Engineer: This site on the PqqA binding protein from Gammaproteobacteria sets acidic side chains beside a hydrophobic patch, so a binder has to cover nonpolar surface without stranding charges away from water. Our binder is a nanobody, numbered sequentially along its chain.

Target: MSELLQTSGMDRTQVPRIEKHFRFQWEPAQDCYVLLYPEGMIKMNGSAGEILAVCDGERSIDDIIDLLQTKFPDAGDLADDILEFLTVAHEKRWIAVN

Starting design: EVQLVESGGGLVKPGGSLRLSCAASGFTDSILAMAWFRQAPGKEREFVSAIYPSGKTYYADSVKGRFTISRDNAKNSLYLQMNSLRAEDTAVYYCAARTPFNPFGEYGYWGQGTLVTVSS

Predicted starting complex, target first:
């Protein structure tokens, strides 16, 4: 695939995974997913938690979109929300791709 | 706390123009989308336009070609340029925002609205 065709943002064939210095887990006390790191914790409520829960280093972004569209059939088209979140998460170094 | 404050509404004749603004404050740096909705008297609130941080935009069919959404990321401000206004555009216009911490498909943050009246 030519990288010259990508001006910015995420490619749907990329395979995201949570960066290794985070621990991603369900936190019963917070009733949500969290990212744990040495200096703190980030609550991953809402769509953020659902997206990160399927970022396993094996699913492409396209697979993630299909999975979540199936899981949340009443939420409408999720592709742009998922792509935008993954773009932000990559910029913040919460995730890595490939 | 998060605040969205709309301004720029008013009375305008058909064919005229208005520019709406929305000032956003109190957000962290995790906004997925900002949008305009509108609600005419006695009607359901309806989608008008949305913009993502990437610059990608969406418009309802009824406003496409006449309205332009834009965002100033440095000022954390959202705009709606409304041209060729029609009586059917009369409504209260709301600024809304969705973050990753909102459920899928939901805007979790709303302004109080600004009234646009299109009348002869």
């Amino acid at each position: 695939m030519s990288e010259l065709l990508q001006t910015s943002g995420m490619d749907r064939t990329q395979v995201p995974r949570i960066e290794k210095h985070f621990r991603f887990q369900w936190e019963p006390a917070q009733d949500c997913y969290v990212l744990l790191y040495p200096e703190g914790m980030i609550k991953m409520n809402g769509s953020a938690g659902e997206i990160l829960a399927v970022c396993d280093g094996e699913r492409s972004i396209d697979d993630i979109i299909d999975l979540l569209q199936t899981k949340f059939p009443d939420a409408g088209d999720l592709a742009d929300d998922i792509l935008e979140f993954l773009t932000v998460a990559h910029e913040k170094r919460w995730i890595a791709v490939n | 706390e998060v605040q969205l404050v709309e301004s720029g509404g008013g009375l305008v004749k058909p064919g005229g123009s208005l520019r709406l603004s929305c000032a956003a404050s109190g957000f962290t740096d995790s906004i997925l989308a900002m949008a305009w909705f509108r609600q005419a008297p006695g009607k359901e609130r309806e989608f008008v336009s949305a913009i993502y941080p990437s610059g990608k935009t969406y418009y309802a069919d009824s406003v496409k070609g006449r309205f332009t959404i834009s965002r100033d990321n440095a000022k954390n401000s959202l705009y709606l340029q409304m041209n060729s206004l029609r009586a059917e555009d009369t409504a209260v216009y709301y600024c809304a925002a969705r973050t990753p911490f909102n459920p899928f498909g939901e805007y979790g943050y709303w302004g109080q609205g600004t009234l646009v009246t299109v009348s002869s």

How do they meet?

Analyst: Every structure and outcome here is a computer prediction, with nothing measured. The binder's CDR3 lays Pro100, Phe101 and Phe104 over the hydrophobic patch, while its Tyr52, Lys56, Tyr58 and Arg98 face the target's Asp80 and Asp81.

Engineer: What does G105K do?

Analyst: It is computed to be strongly unfavorable. Binder Gly105 only grazes target Ala75, and with lysine there the model finds no reliable placement. This loop may lack room for a side chain, though so light a contact explains little.

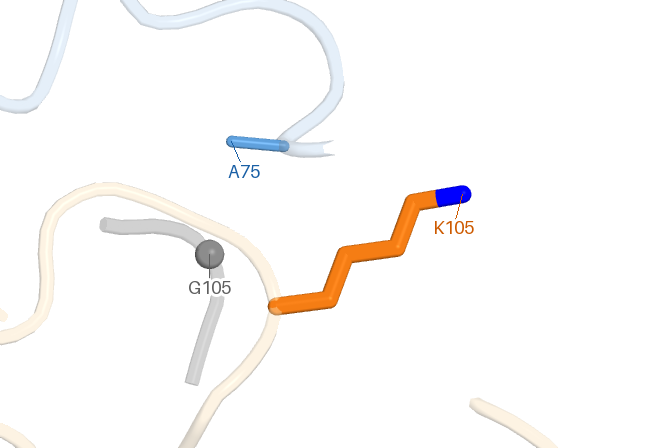
G105K near target Ala75, with the old residue gray, the new one orange and target residues blue. Only one of the repeated predictions is pictured each time, with dashes for its possible hydrogen bonds; the discussion ignores those that don't recur across predictions.

Engineer: And F101T+N102T+F104L?

Analyst: That mutant is far less likely to bind, by the model. Binder Phe101 rests on target Met44, Asn45 and Ala48, and Phe104 nestles among target residues including Ile51, Phe72 and Leu78. Binder Asn102 bonds backbone to backbone with target Ser47. Losing both rings probably costs packing, but the changes cannot be separated.

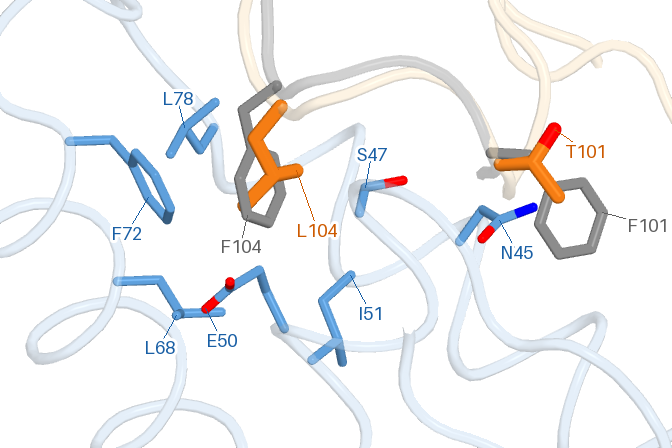
F104L and F101T with target Asn45, Ile51, Phe72 and Leu78.

Engineer: How about P100K?

Analyst: It underperforms badly in silico. Binder Pro100 lies against target Phe85, and its backbone hydrogen-bonds to target Ser47 and Ala48. The lysine mutant has no clear binding mode, perhaps because it brings a charge into a largely nonpolar spot.

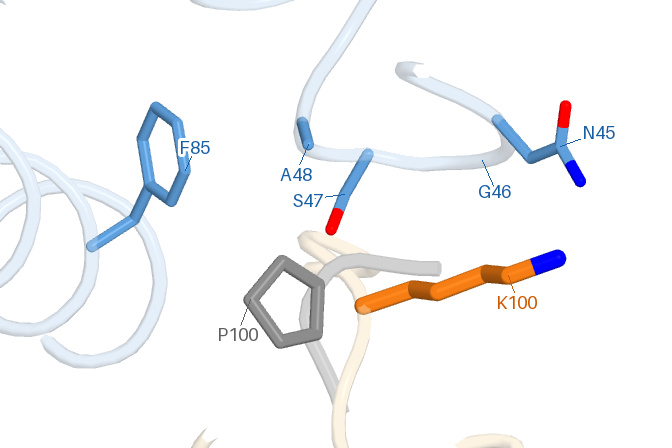
P100K beside target Ser47, Ala48 and Phe85.

Engineer: What happens with R98N?

Analyst: Binding becomes much less likely, by the model. Binder Arg98 forms a salt bridge with target Asp81. Asparagine is shorter and neutral, so it presumably leaves that carboxylate without its countercharge.

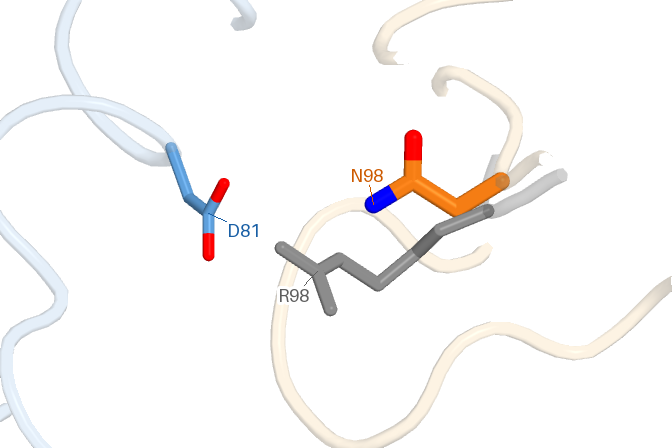
R98N opposite target Asp81.

Engineer: And Y58F+F104Y?

Analyst: The pair is computed to be highly unfavorable. Binder position 58 loses the hydroxyl suited to its hydrogen bond with target Asp80, while position 104 gains one among target Ile51, Leu68 and Phe72. Either could explain why no dependable complex emerges, since burying an unpartnered hydroxyl is costly too.

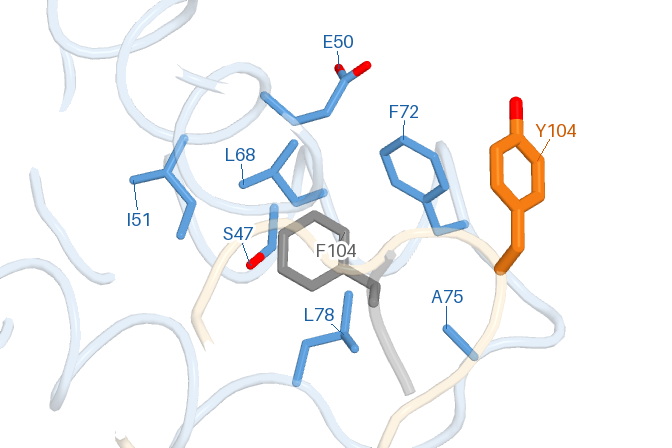
F104Y among target Ile51, Leu68, Phe72 and Leu78.

Engineer: How does Y52D fare?

Analyst: It underperforms by a wide margin in silico. Binder Tyr52 lies across target Asp80 and Asp81 and hydrogen-bonds to the latter. Aspartate gives up the ring and its donor group, and is probably repelled by those acids.

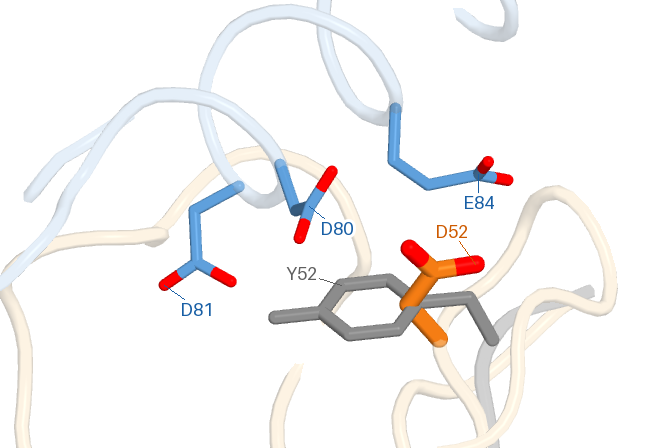
Y52D facing target Asp80, Asp81 and Glu84.

Engineer: What about P103K?

Analyst: This mutant outperforms the start in silico and becomes the working design. Lysine, like proline, only brushes target Gly46 and Ser47. Elsewhere, binder Ser30 gains contact with target Val88. The binder may settle differently, but the local contacts do not explain the gain.

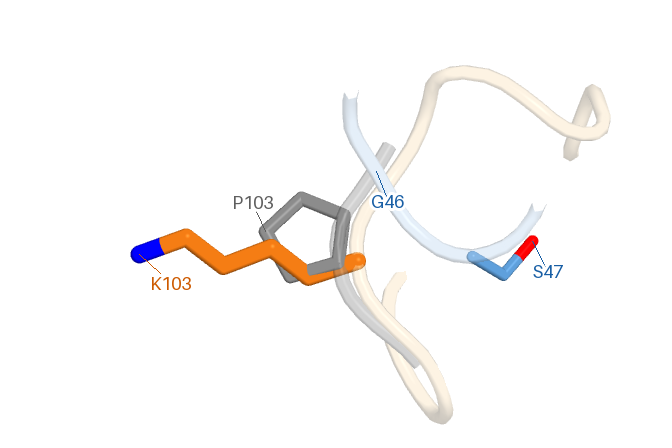
P103K next to target Gly46 and Ser47.

Engineer: And G105K on that background?

Analyst: It is computed to be unfavorable, so the working design keeps glycine. Binder Lys105 now lies against target Ala75 and Leu78 and hydrogen-bonds to the backbone of target Asp77, and binder Ser54 bonds to target Glu84. However, binder Phe104 loses touch with target Leu68 and Ile82, which may outweigh those additions.

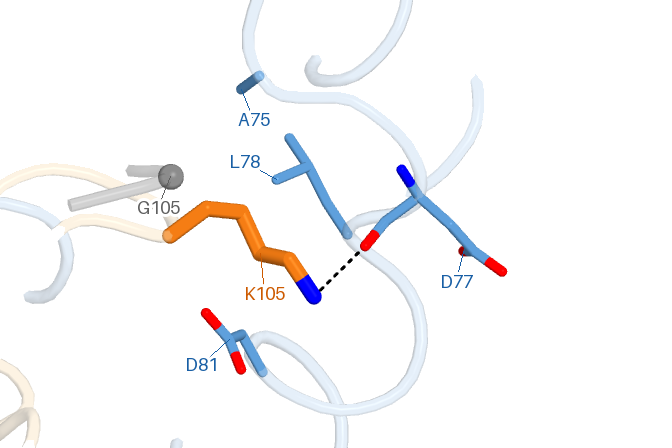
G105K with target Ala75, Asp77, Leu78 and Asp81.

Engineer: What comes of L32K+Y59I+P100N?

Analyst: By the model, it is far less likely to bind. Binder Leu32 touches target Asp81, Glu84 and Phe85, and binder Pro100 shares that phenylalanine. Making both polar plausibly spoils the packing. Binder Tyr59 has no lasting target contact, though replacing it could matter indirectly.

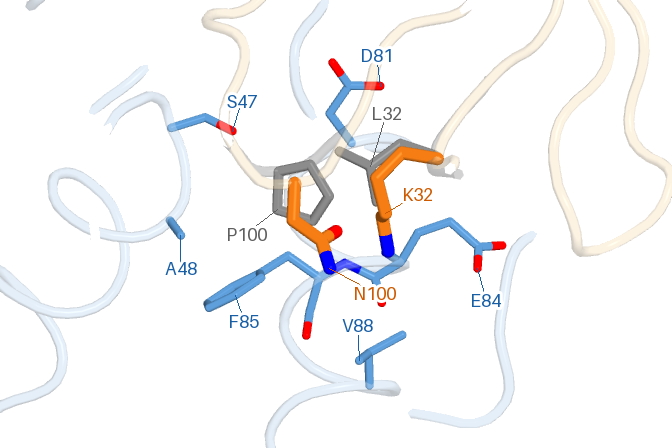
P100N and L32K near target Ala48, Asp81, Glu84 and Phe85.

Engineer: And P53V+R98G?

Analyst: In silico, it greatly underperforms the working design. Binder Pro53 rests on target Glu84, and glycine at 98 cannot bridge to target Asp81. Given R98N, the missing arginine could be explanation enough, leaving valine's effect unknown.

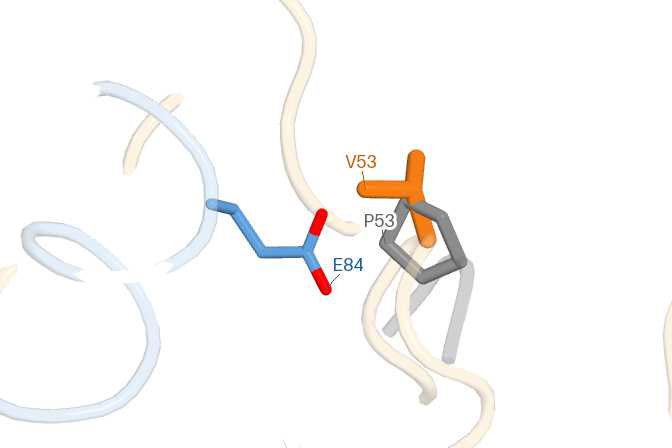
P53V beside target Glu84.

Engineer: What does R98T give?

Analyst: Its computed effect is strongly unfavorable. Threonine can hydrogen-bond, as asparagine can, yet neither yields a well-defined complex. That suggests target Asp81 needs arginine's reach, its charge, or both.

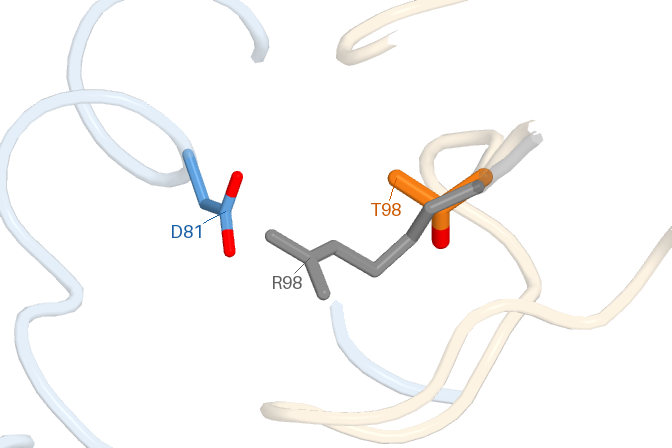
R98T opposite target Asp81.

Engineer: How about L32F+R98E+F101V?

Analyst: The model makes binding much less likely. Binder Glu98 would set an acid where arginine pairs with target Asp81. Binder position 32 also grows beside target Glu84 and Phe85, while 101 shrinks beside target Met44. Repulsion is a reasonable suspect, but no change is isolated.

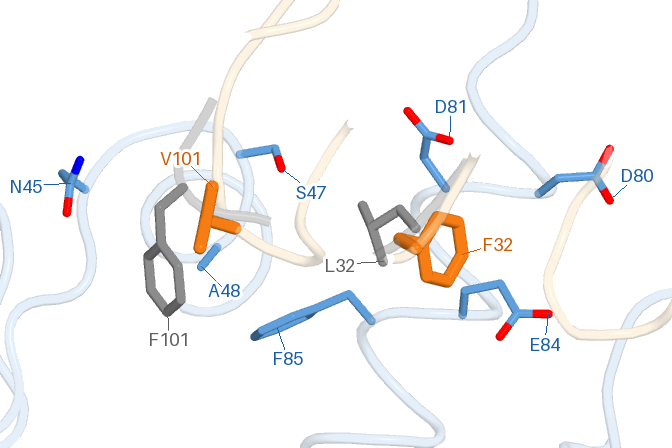
L32F and F101V with target Asn45, Ala48, Asp81, Glu84 and Phe85.

Engineer: And Y52K+S54Y+F104I?

Analyst: That combination underperforms heavily in silico. The binder loses the tyrosine that bonds to target Asp81, adds bulk where Ser54 skims target Glu84, and trades the Phe104 ring for a branched chain in the hydrophobic pocket. Any of these could contribute.

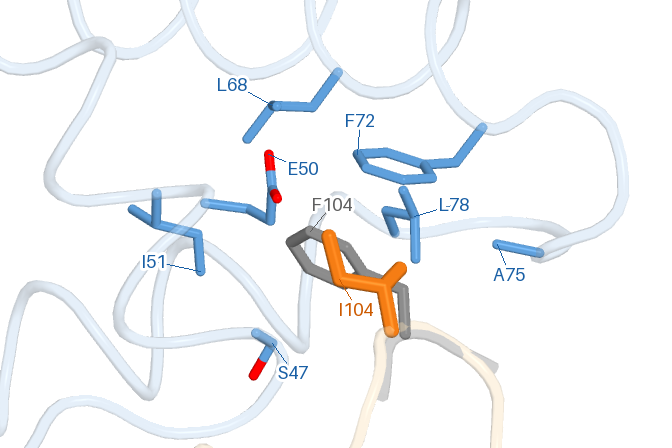
F104I among target Ile51, Leu68, Phe72 and Leu78.

Engineer: What about P53V+P100M+G105K?

Analyst: It is computed to be favorable, and all three changes join P103K in the working design. Binder Met100 keeps proline's contact with target Phe85 and some of its backbone bonding, and extends to target Val88 and Trp94. Binder Val53 rests on target Glu84, as proline does. Binder Lys105 lies along target Ala75 and Leu78, with hydrogen bonds to target Asp77 and Asp81.

Elsewhere, binder Tyr52 and Ser54 gain contacts with target Glu84, while binder Leu32 and Tyr52 stop packing against target Asp81 and binder Ser30 leaves target Val88. Methionine's nonpolar reach may help, but the credit belongs to the set, which includes a lysine that underperforms when added alone.

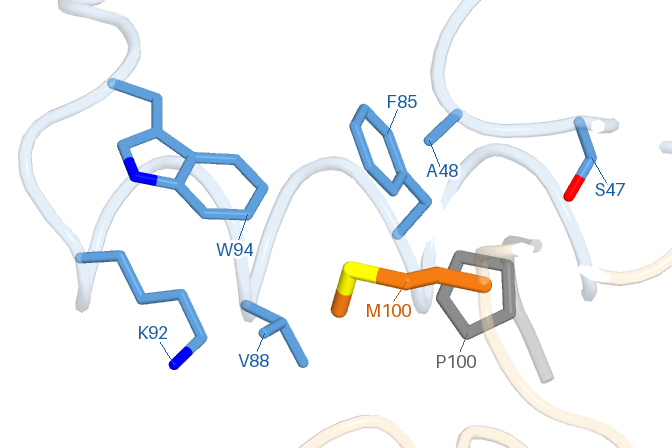
P100M with target Ala48, Phe85, Val88 and Trp94.

Engineer: And S30D+K103P?

Analyst: This mutant is more likely to bind, by the model, and becomes the working design. Binder Ser30 has no stable partner, whereas Asp30 touches target Val88 and forms a salt bridge with target Lys92. Where binder Lys103 hardly meets the target, the restored proline sits against target Ser47, Ala48, Ile51 and Phe85.

Binder Met100 loses its backbone bonds to target Ser47 and Ala48 but reaches target Ala89 and Lys92. Binder Phe101 picks up target Ile42, and binder Leu32 leaves target Phe85. The loop appears to reseat, so the better residue at 103 may depend on its neighbors, although the aspartate could account for the gain.

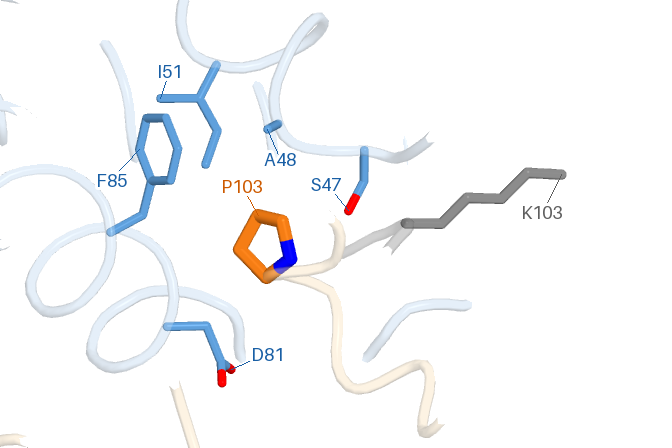
K103P near target Ser47, Ala48, Ile51 and Phe85.

Engineer: How does F104V fare?

Analyst: It sharply underperforms in silico, so phenylalanine stays. Binder Phe104 contacts target Ser47, Glu50, Ile51, Phe72 and Leu78. Valine is probably too small to span that pocket, and the model cannot place the mutant convincingly.

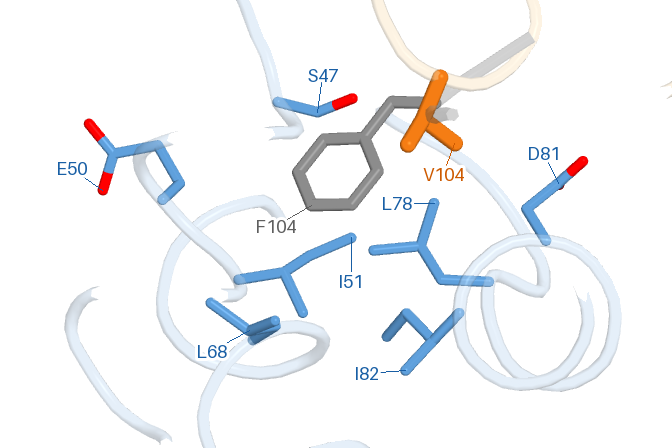
F104V with target Ser47, Glu50, Ile51 and Leu78.

Engineer: Which design is best overall?

Analyst: The one carrying S30D+P53V+P100M+G105K, with position 103 back to proline. It far outperforms the start in silico, and its interface is predicted with confidence.

Final design: EVQLVESGGGLVKPGGSLRLSCAASGFTDDILAMAWFRQAPGKEREFVSAIYVSGKTYYADSVKGRFTISRDNAKNSLYLQMNSLRAEDTAVYYCAARTMFNPFKEYGYWGQGTLVTVSS

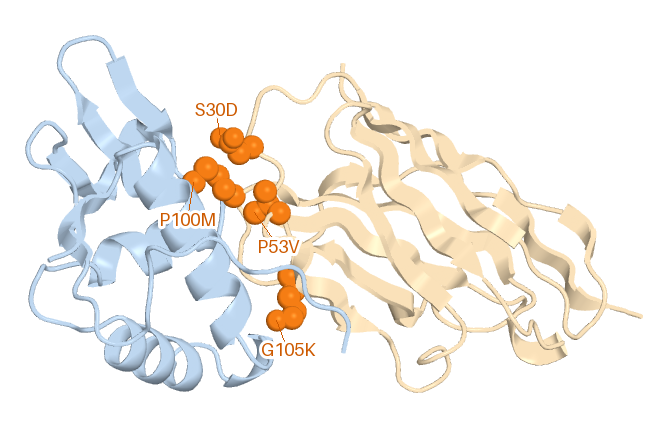
The whole final complex, with the target pale blue, the binder pale orange and the side chains that differ from the start as orange spheres.

Engineer: So what does this target want from a binder?

Analyst: The predictions favor a hydrophobic CDR3 flanked by matched polar groups. Binder Phe104 fills the pocket at target Ile51, Phe72 and Leu78, binder Phe101 covers target Ile42, Met44 and Trp94, and the nonpolar Met100 and Pro103 share target Phe85.

On the acidic side, they favor cations and hydrogen-bond donors: binder Arg98 and Tyr52 for target Asp81, binder Lys56 and Tyr58 for target Asp80, and binder Ser54 for target Glu84. Binder Lys105 also pairs with target Asp81, and binder Asp30 with target Lys92, but each is supported only in combination with other changes.

The predictions argue against shrinking binder Phe104, replacing Arg98 with a short neutral residue, putting lysine at 100, or placing an acid at 52, where it faces the target's own carboxylates.